The target is a CdiI immunity protein domain-containing protein from Pseudomonas.

Target sequence: MKRNPEYFVLRGLLFLFDIENTRDDEREKTIVSKNVNDKEELTELFEVLMRPEFLSYTEPERQWCIDTLKYYLEVGDDFDAVFKKITTYFDEDVADQRQFMQVLLECLVKYQLEVSKD

Starting minibinder: MSKEKVEKLAKEVEESVEELEELIKKLSPEEFIEVIEDAGVSLSPILKVEQLLQGKEVPLTEEELEDLIIALEQLKDEAREKIKVVEKKESQ

Predicted complex (target, then binder):
């Protein structure tokens, strides 16, 4: 499969927060405990739940996630195609979908840099 | 740990990958991307399915095998739906 920017990459990343992902009651409790519209709380949520999953990917796979986020942010995408396909445990709706994805990009770039220095 | 259960799950995954491979042959690369987008599966199983379709040996835990079975069924269902749409267009 050719690794172009695709919406399924972003949707797949956000599946961690999807109500169809029912494996772990503690995950649900963590998700509902954070205000996803507060940048610091969203960053903490990604650190707890997204970071371990992202670091389990290979380096090219991690770069694909980062490149996909960069692409859609640069072209001005509103991410409706992604958010309309998921139903999350979030206590509040994501008020600014582009800001949510910008925070995600910043986090993934940080995690990638941290694993490279180890 | 039950080796018997893990071996059964691994065989089931292998069979599902073979089935998906046959369905994919009826689709363009772009149509398969649409299948993935419509199937609603998490990224980790998609990455593992890609490796399996390339014939790579992928070490998998019992939990990962169970996740793959679910993801593969969703992918096959979406592929079958996409094939119906493509075949209907070709018959018109």

Every structure and binding effect we discuss is predicted by computation, and none is measured.

We begin by grafting L43→M and S44→T onto the starting design, our first reference, which loosens its predicted grip on the target. In the binder's third helix, L43 nestles against target V9, G12, L13 and Y57 and makes a backbone hydrogen bond with G12, while S44 grazes E53 and Y57. The variant cannot be placed reliably, so we have no new contacts to explain the loss, and we keep the reference.

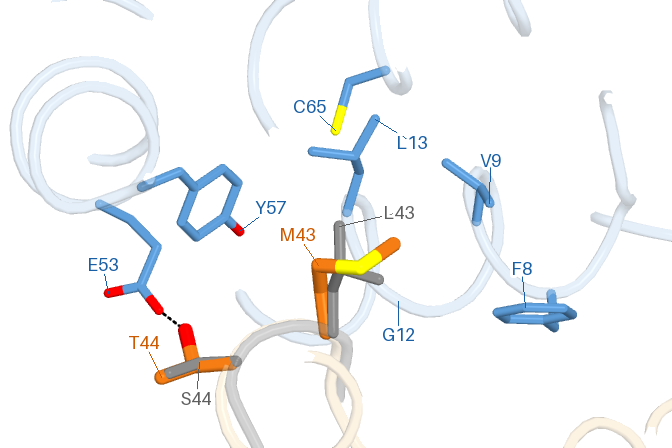
Binder L43→M and S44→T near target V9, G12, L13, E53 and Y57, with old side chains gray, new ones orange and target residues blue. In every panel, a dashed line is a polar contact in that particular model; only those that persist from model to model count as bonds in the text.

In round two, the model suggests that S42→G with Q74→K leaves affinity far higher than before. Binder S42, in a loop, rests against target F15, whereas glycine only brushes G12 and F15. In the fourth helix, Q74 has no lasting partner, but lysine forms a salt bridge with target E20. The new charge pair may help, as may a more flexible loop; we cannot separate the two. This becomes the reference.

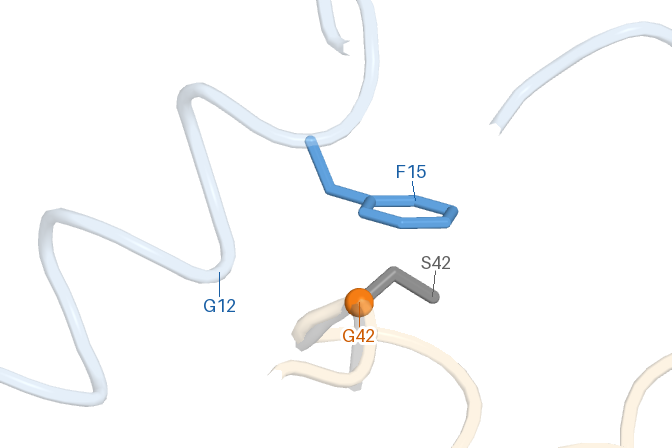
Binder S42→G beside target G12 and F15.

Looking at I33→K with L43→I, the predicted binding verdict is strongly unfavorable. In the binder's second helix, lysine keeps I33's contacts with target E6 and F8 and adds a salt bridge to E6. Isoleucine keeps L43's neighbors but loses the hydrogen bond with G12, and binder E37 loses its own to the F8 backbone. Branching close to the backbone at 43 may disturb the fit, though either substitution could be responsible.

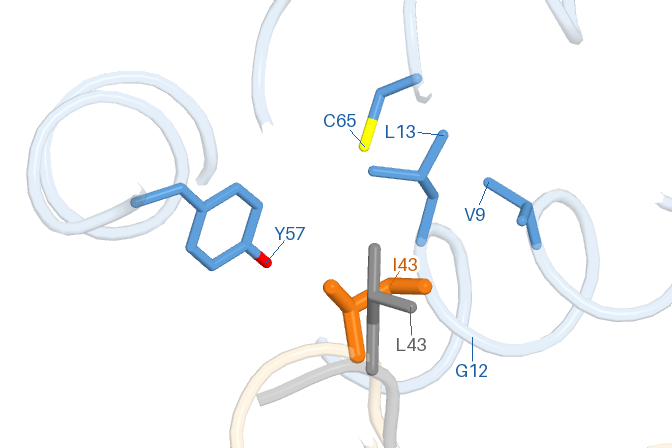
Binder L43→I among target V9, G12, L13 and Y57.

A note on I33→T with L47→A: computed binding goes down sharply. Binder I33 lies against target E6 and F8, and L47, in the third helix, against Y57, E61 and W64. Both replacements are smaller, and no dependable complex emerges. Plausibly, too much nonpolar surface has gone.

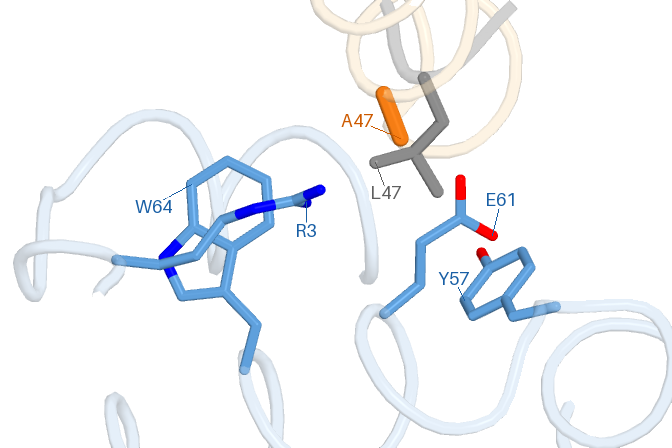
Binder L47→A near target Y57, E61 and W64.

The I36→M variant's predicted affinity stays about level with the reference. Isoleucine, in the second helix, touches target M1 and F8, and methionine retains only F8. Binder E37's bond to the F8 backbone and E63's packing against R23 also lapse. The site seems to tolerate another hydrophobic shape, but we keep isoleucine.

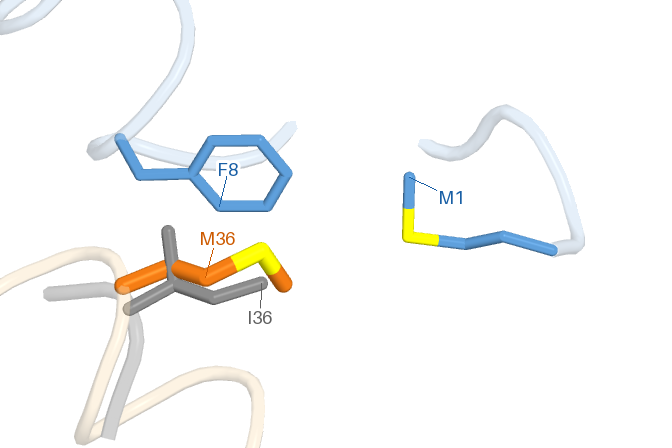
Binder I36→M beside target M1 and F8.

The binder with L43→A should, by prediction, bind far less avidly than the reference. Alanine lacks leucine's reach across target V9, G12, L13 and Y57, and the model cannot settle on a binding arrangement. Because this substitution comes alone, we can infer that filling this hydrophobic patch matters greatly.

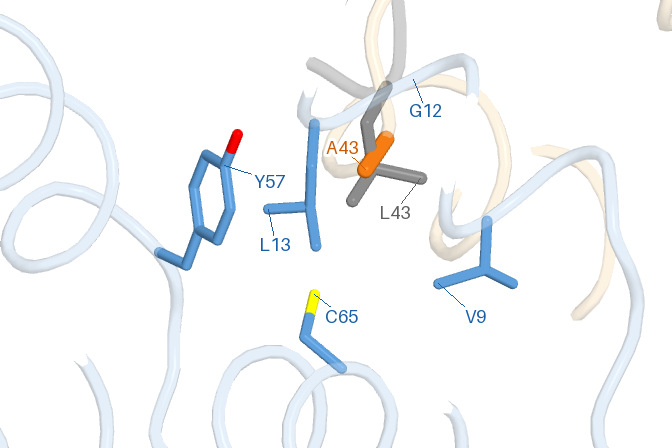
Binder L43→A facing target V9, G12, L13 and Y57.

Grafting E63→A and D67→Q onto the reference greatly loosens its modelled grip. Both acids sit in the binder's fourth helix and form salt bridges with target R23. Alanine loses contact, glutamine barely reaches the arginine, and binder E37 also loses contacts with Y7 and the F8 backbone. The likely lesson is that R23 needs at least one negative partner.

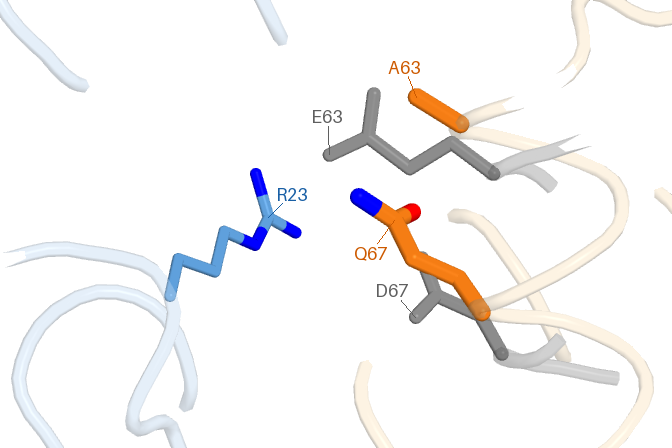
Binder E63→A and D67→Q around target R23.

For round eight, the model suggests that E37→D with I46→V leaves affinity roughly where it was. Binder E37, in the second helix, touches target Y7 and F8 and hydrogen-bonds with F8 and R11, but sits near the like-charged E6. Aspartate keeps the packing with F8, sheds the rest and pairs with K85. Valine, in the third helix, only skims M1 and F8, where isoleucine leans on F8. Gains and losses may cancel, and the reference stands.

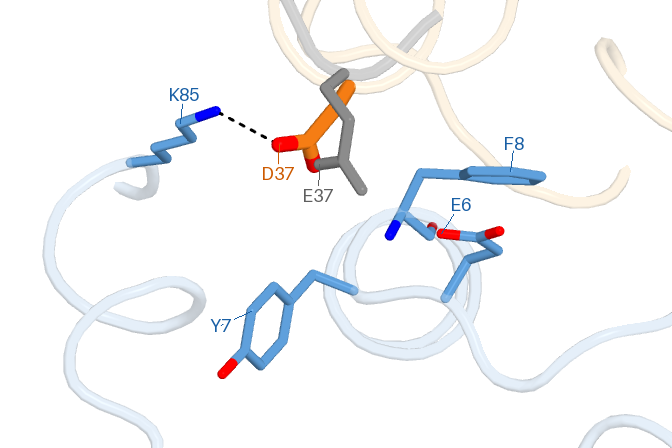
Binder E37→D with target E6, Y7, F8 and K85.

Looking at I33→K with L43→T, the computed verdict is heavily unfavorable. The binder trades hydrophobic residues for a charge beside target F8 and a small polar group at the patch around G12, and its placement becomes uncertain. That fits the need for nonpolar bulk at 43, but lysine at 33 could contribute too.

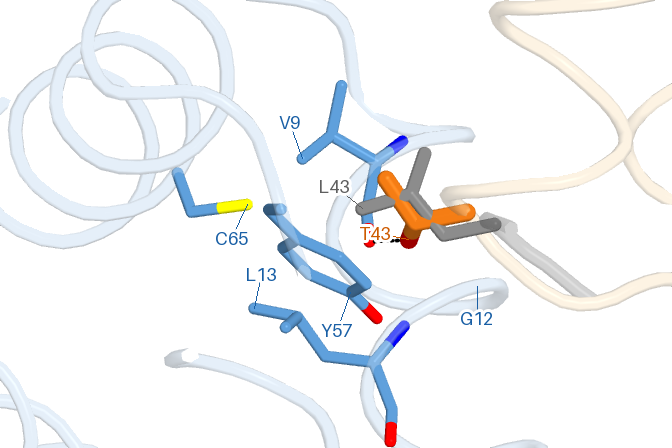
Binder L43→T near target V9, G12, L13 and Y57.

A note on D38→A: predicted binding goes up. This second-helix aspartate forms a salt bridge with target K85 in the starting design, but hardly meets it in the current reference. Alanine has no persistent target contact, so contacts do not explain the gain. Perhaps it helps because alanine favors a helix more than aspartate does. We carry it forward.

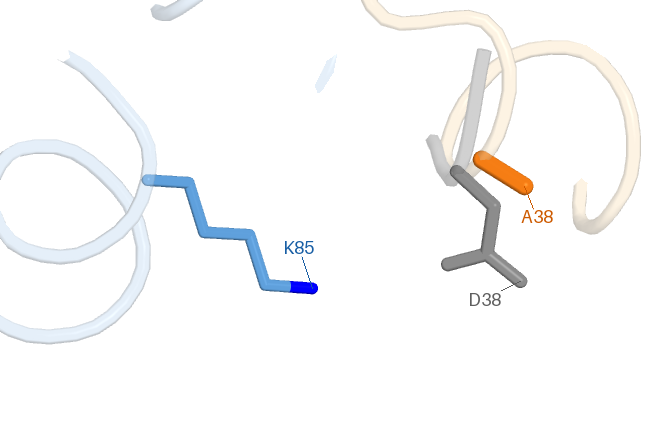
Binder D38→A near target K85.

The variant with E37→A and E50→D has a computed affinity about level with the new reference. Alanine gives up binder E37's hydrogen bonds and just grazes target F8. In the third helix, aspartate keeps E50's contact with M1 but loses its salt bridge to R3. Both substitutions also relieve like-charge encounters, with target E6 and E61 respectively, which may offset the losses. We adopt neither.

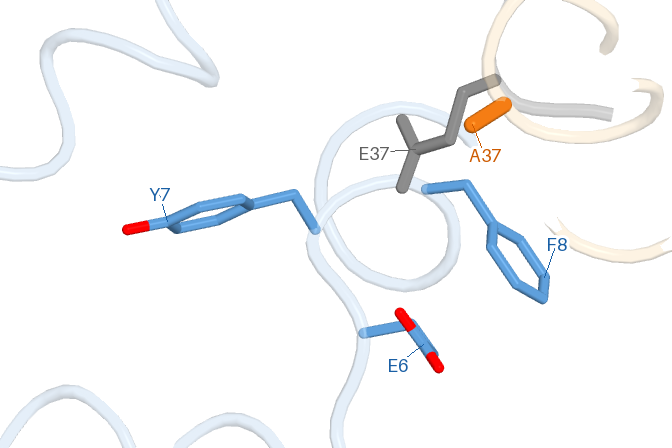
Binder E37→A beside target E6, Y7 and F8.

The binder with K48→R and D67→E is expected to bind about as avidly as the reference. Third-helix K48 has no regular partner, while arginine makes a salt bridge with target E61. Glutamate at 67 preserves the bridge to R23, and binder S44 gains a hydrogen bond to Y57. The extra polar contacts bring no clear benefit, perhaps because water competes for them, so the reference holds.

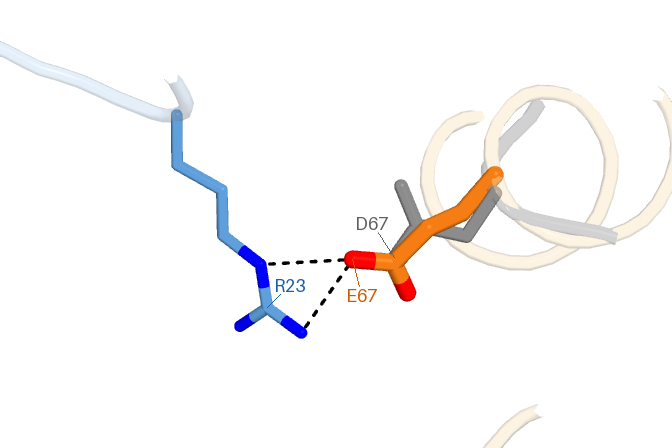
Binder D67→E beside target R23.

Grafting L47→Y onto the reference loosens its predicted grip. Tyrosine meets the same target residues as leucine, Y57, E61 and W64, and adds a hydrogen bond to the E61 backbone. The contacts alone do not explain the drop; the ring may fit awkwardly, or its hydroxyl may be costly to bury. Leucine stays.

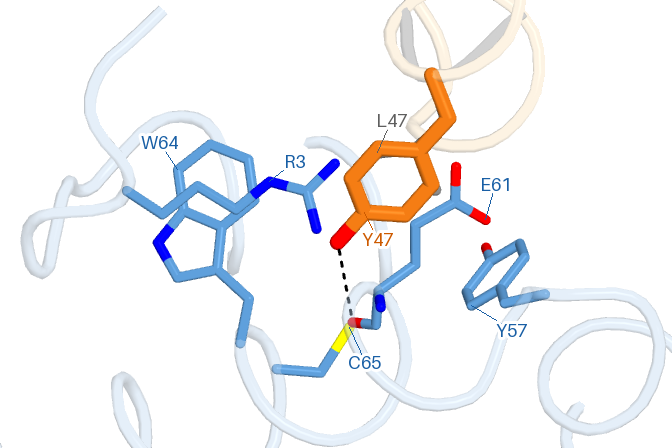
Binder L47→Y against target Y57, E61 and W64.

In round fourteen, the model suggests that L43→M with E63→Q leaves affinity higher than before. Methionine keeps all of leucine's contacts, including the hydrogen bond with target G12, and extends to W64 and C65. Glutamine still lies against R23 without a salt bridge, while binder D67 retains its own. Fuller packing is a plausible reason, but neither substitution is tested alone. Recall that methionine fares worse in round one, alongside S44→T in the starting design, so context appears to matter. This pair gives us a new reference.

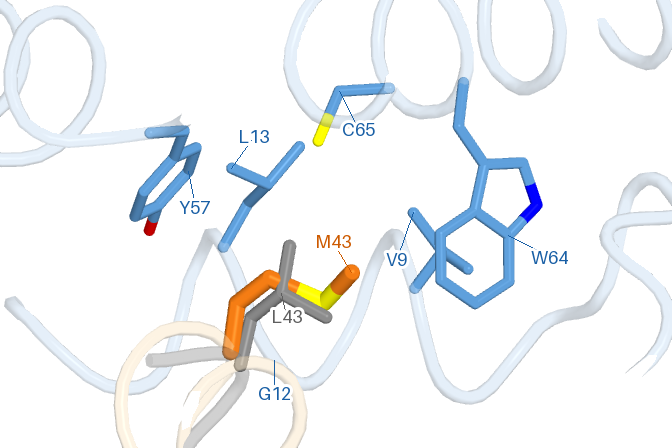
Binder L43→M among target V9, G12, L13, Y57, W64 and C65.

Looking at E90→N, the predicted verdict is neutral. Near the end of the binder's fourth helix, neither residue makes steady contact with the target, which probably explains the indifference. We leave it unchanged.

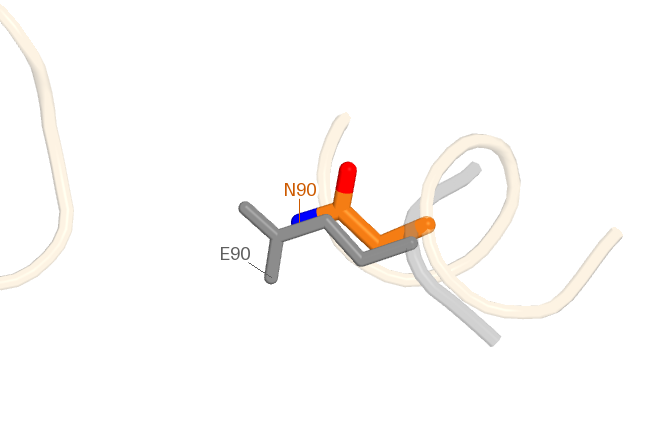
Binder E90→N, with no target residue close enough to draw.

A note on E37→D with L47→F: modelled binding essentially stays put. Aspartate keeps its contact with target F8 and its hydrogen bond to R11, escapes E6 and adds a salt bridge to R11. Phenylalanine adds C65 to leucine's contacts, but binder M43 loses Y57 and C65 while gaining F8. The ring seems to redistribute packing more than add to it, and we keep the reference.

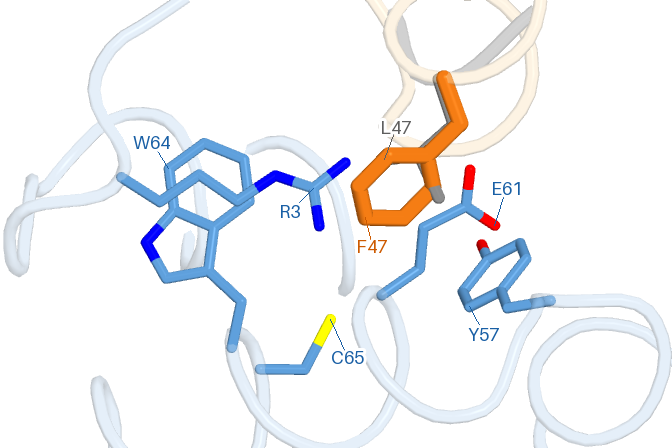
Binder L47→F near target Y57, E61, W64 and C65.

Our best design, then, comes from round fourteen. It carries D38→A, S42→G, L43→M, E63→Q and Q74→K, has a confidently modelled interface, and is predicted to bind far better than the start.

Final sequence: MSKEKVEKLAKEVEESVEELEELIKKLSPEEFIEVIEAAGVGMSPILKVEQLLQGKEVPLTEQELEDLIIALEKLKDEAREKIKVVEKKESQ

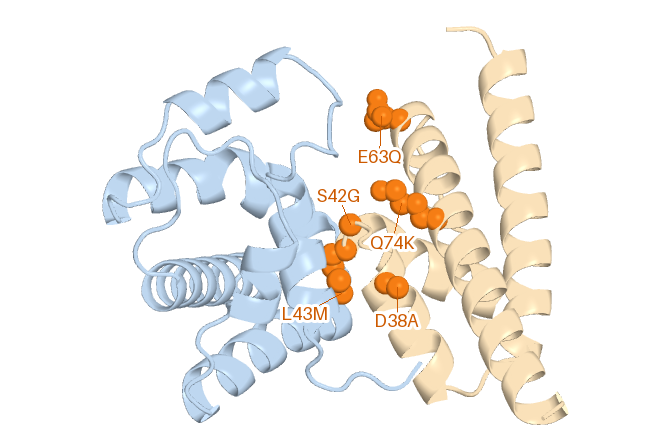
The whole final complex, with the target pale blue, the binder pale orange and side chains that differ from the start as orange spheres.

So what does this target want? The predictions favor a long hydrophobic side chain at binder position 43, leucine or, in the right context, methionine, covering target V9, G12, L13 and Y57 with the backbone bond to G12 intact. They favor leucine at 47 against Y57 and W64, with phenylalanine apparently tolerated, and nonpolar residues at 33, 36 and 46 around F8.

Around that core, they favor an acid at 67 for target R23, lysine at 74 for E20 together with glycine at 42, and alanine at 38. Positions 37 and 50 look more forgiving. They discourage shrinking 43, tyrosine at 47, and removing both acids facing R23; polar residues at 33 are suspect, though never tested alone. Extra salt bridges and hydrogen bonds do not by themselves promise stronger predicted binding.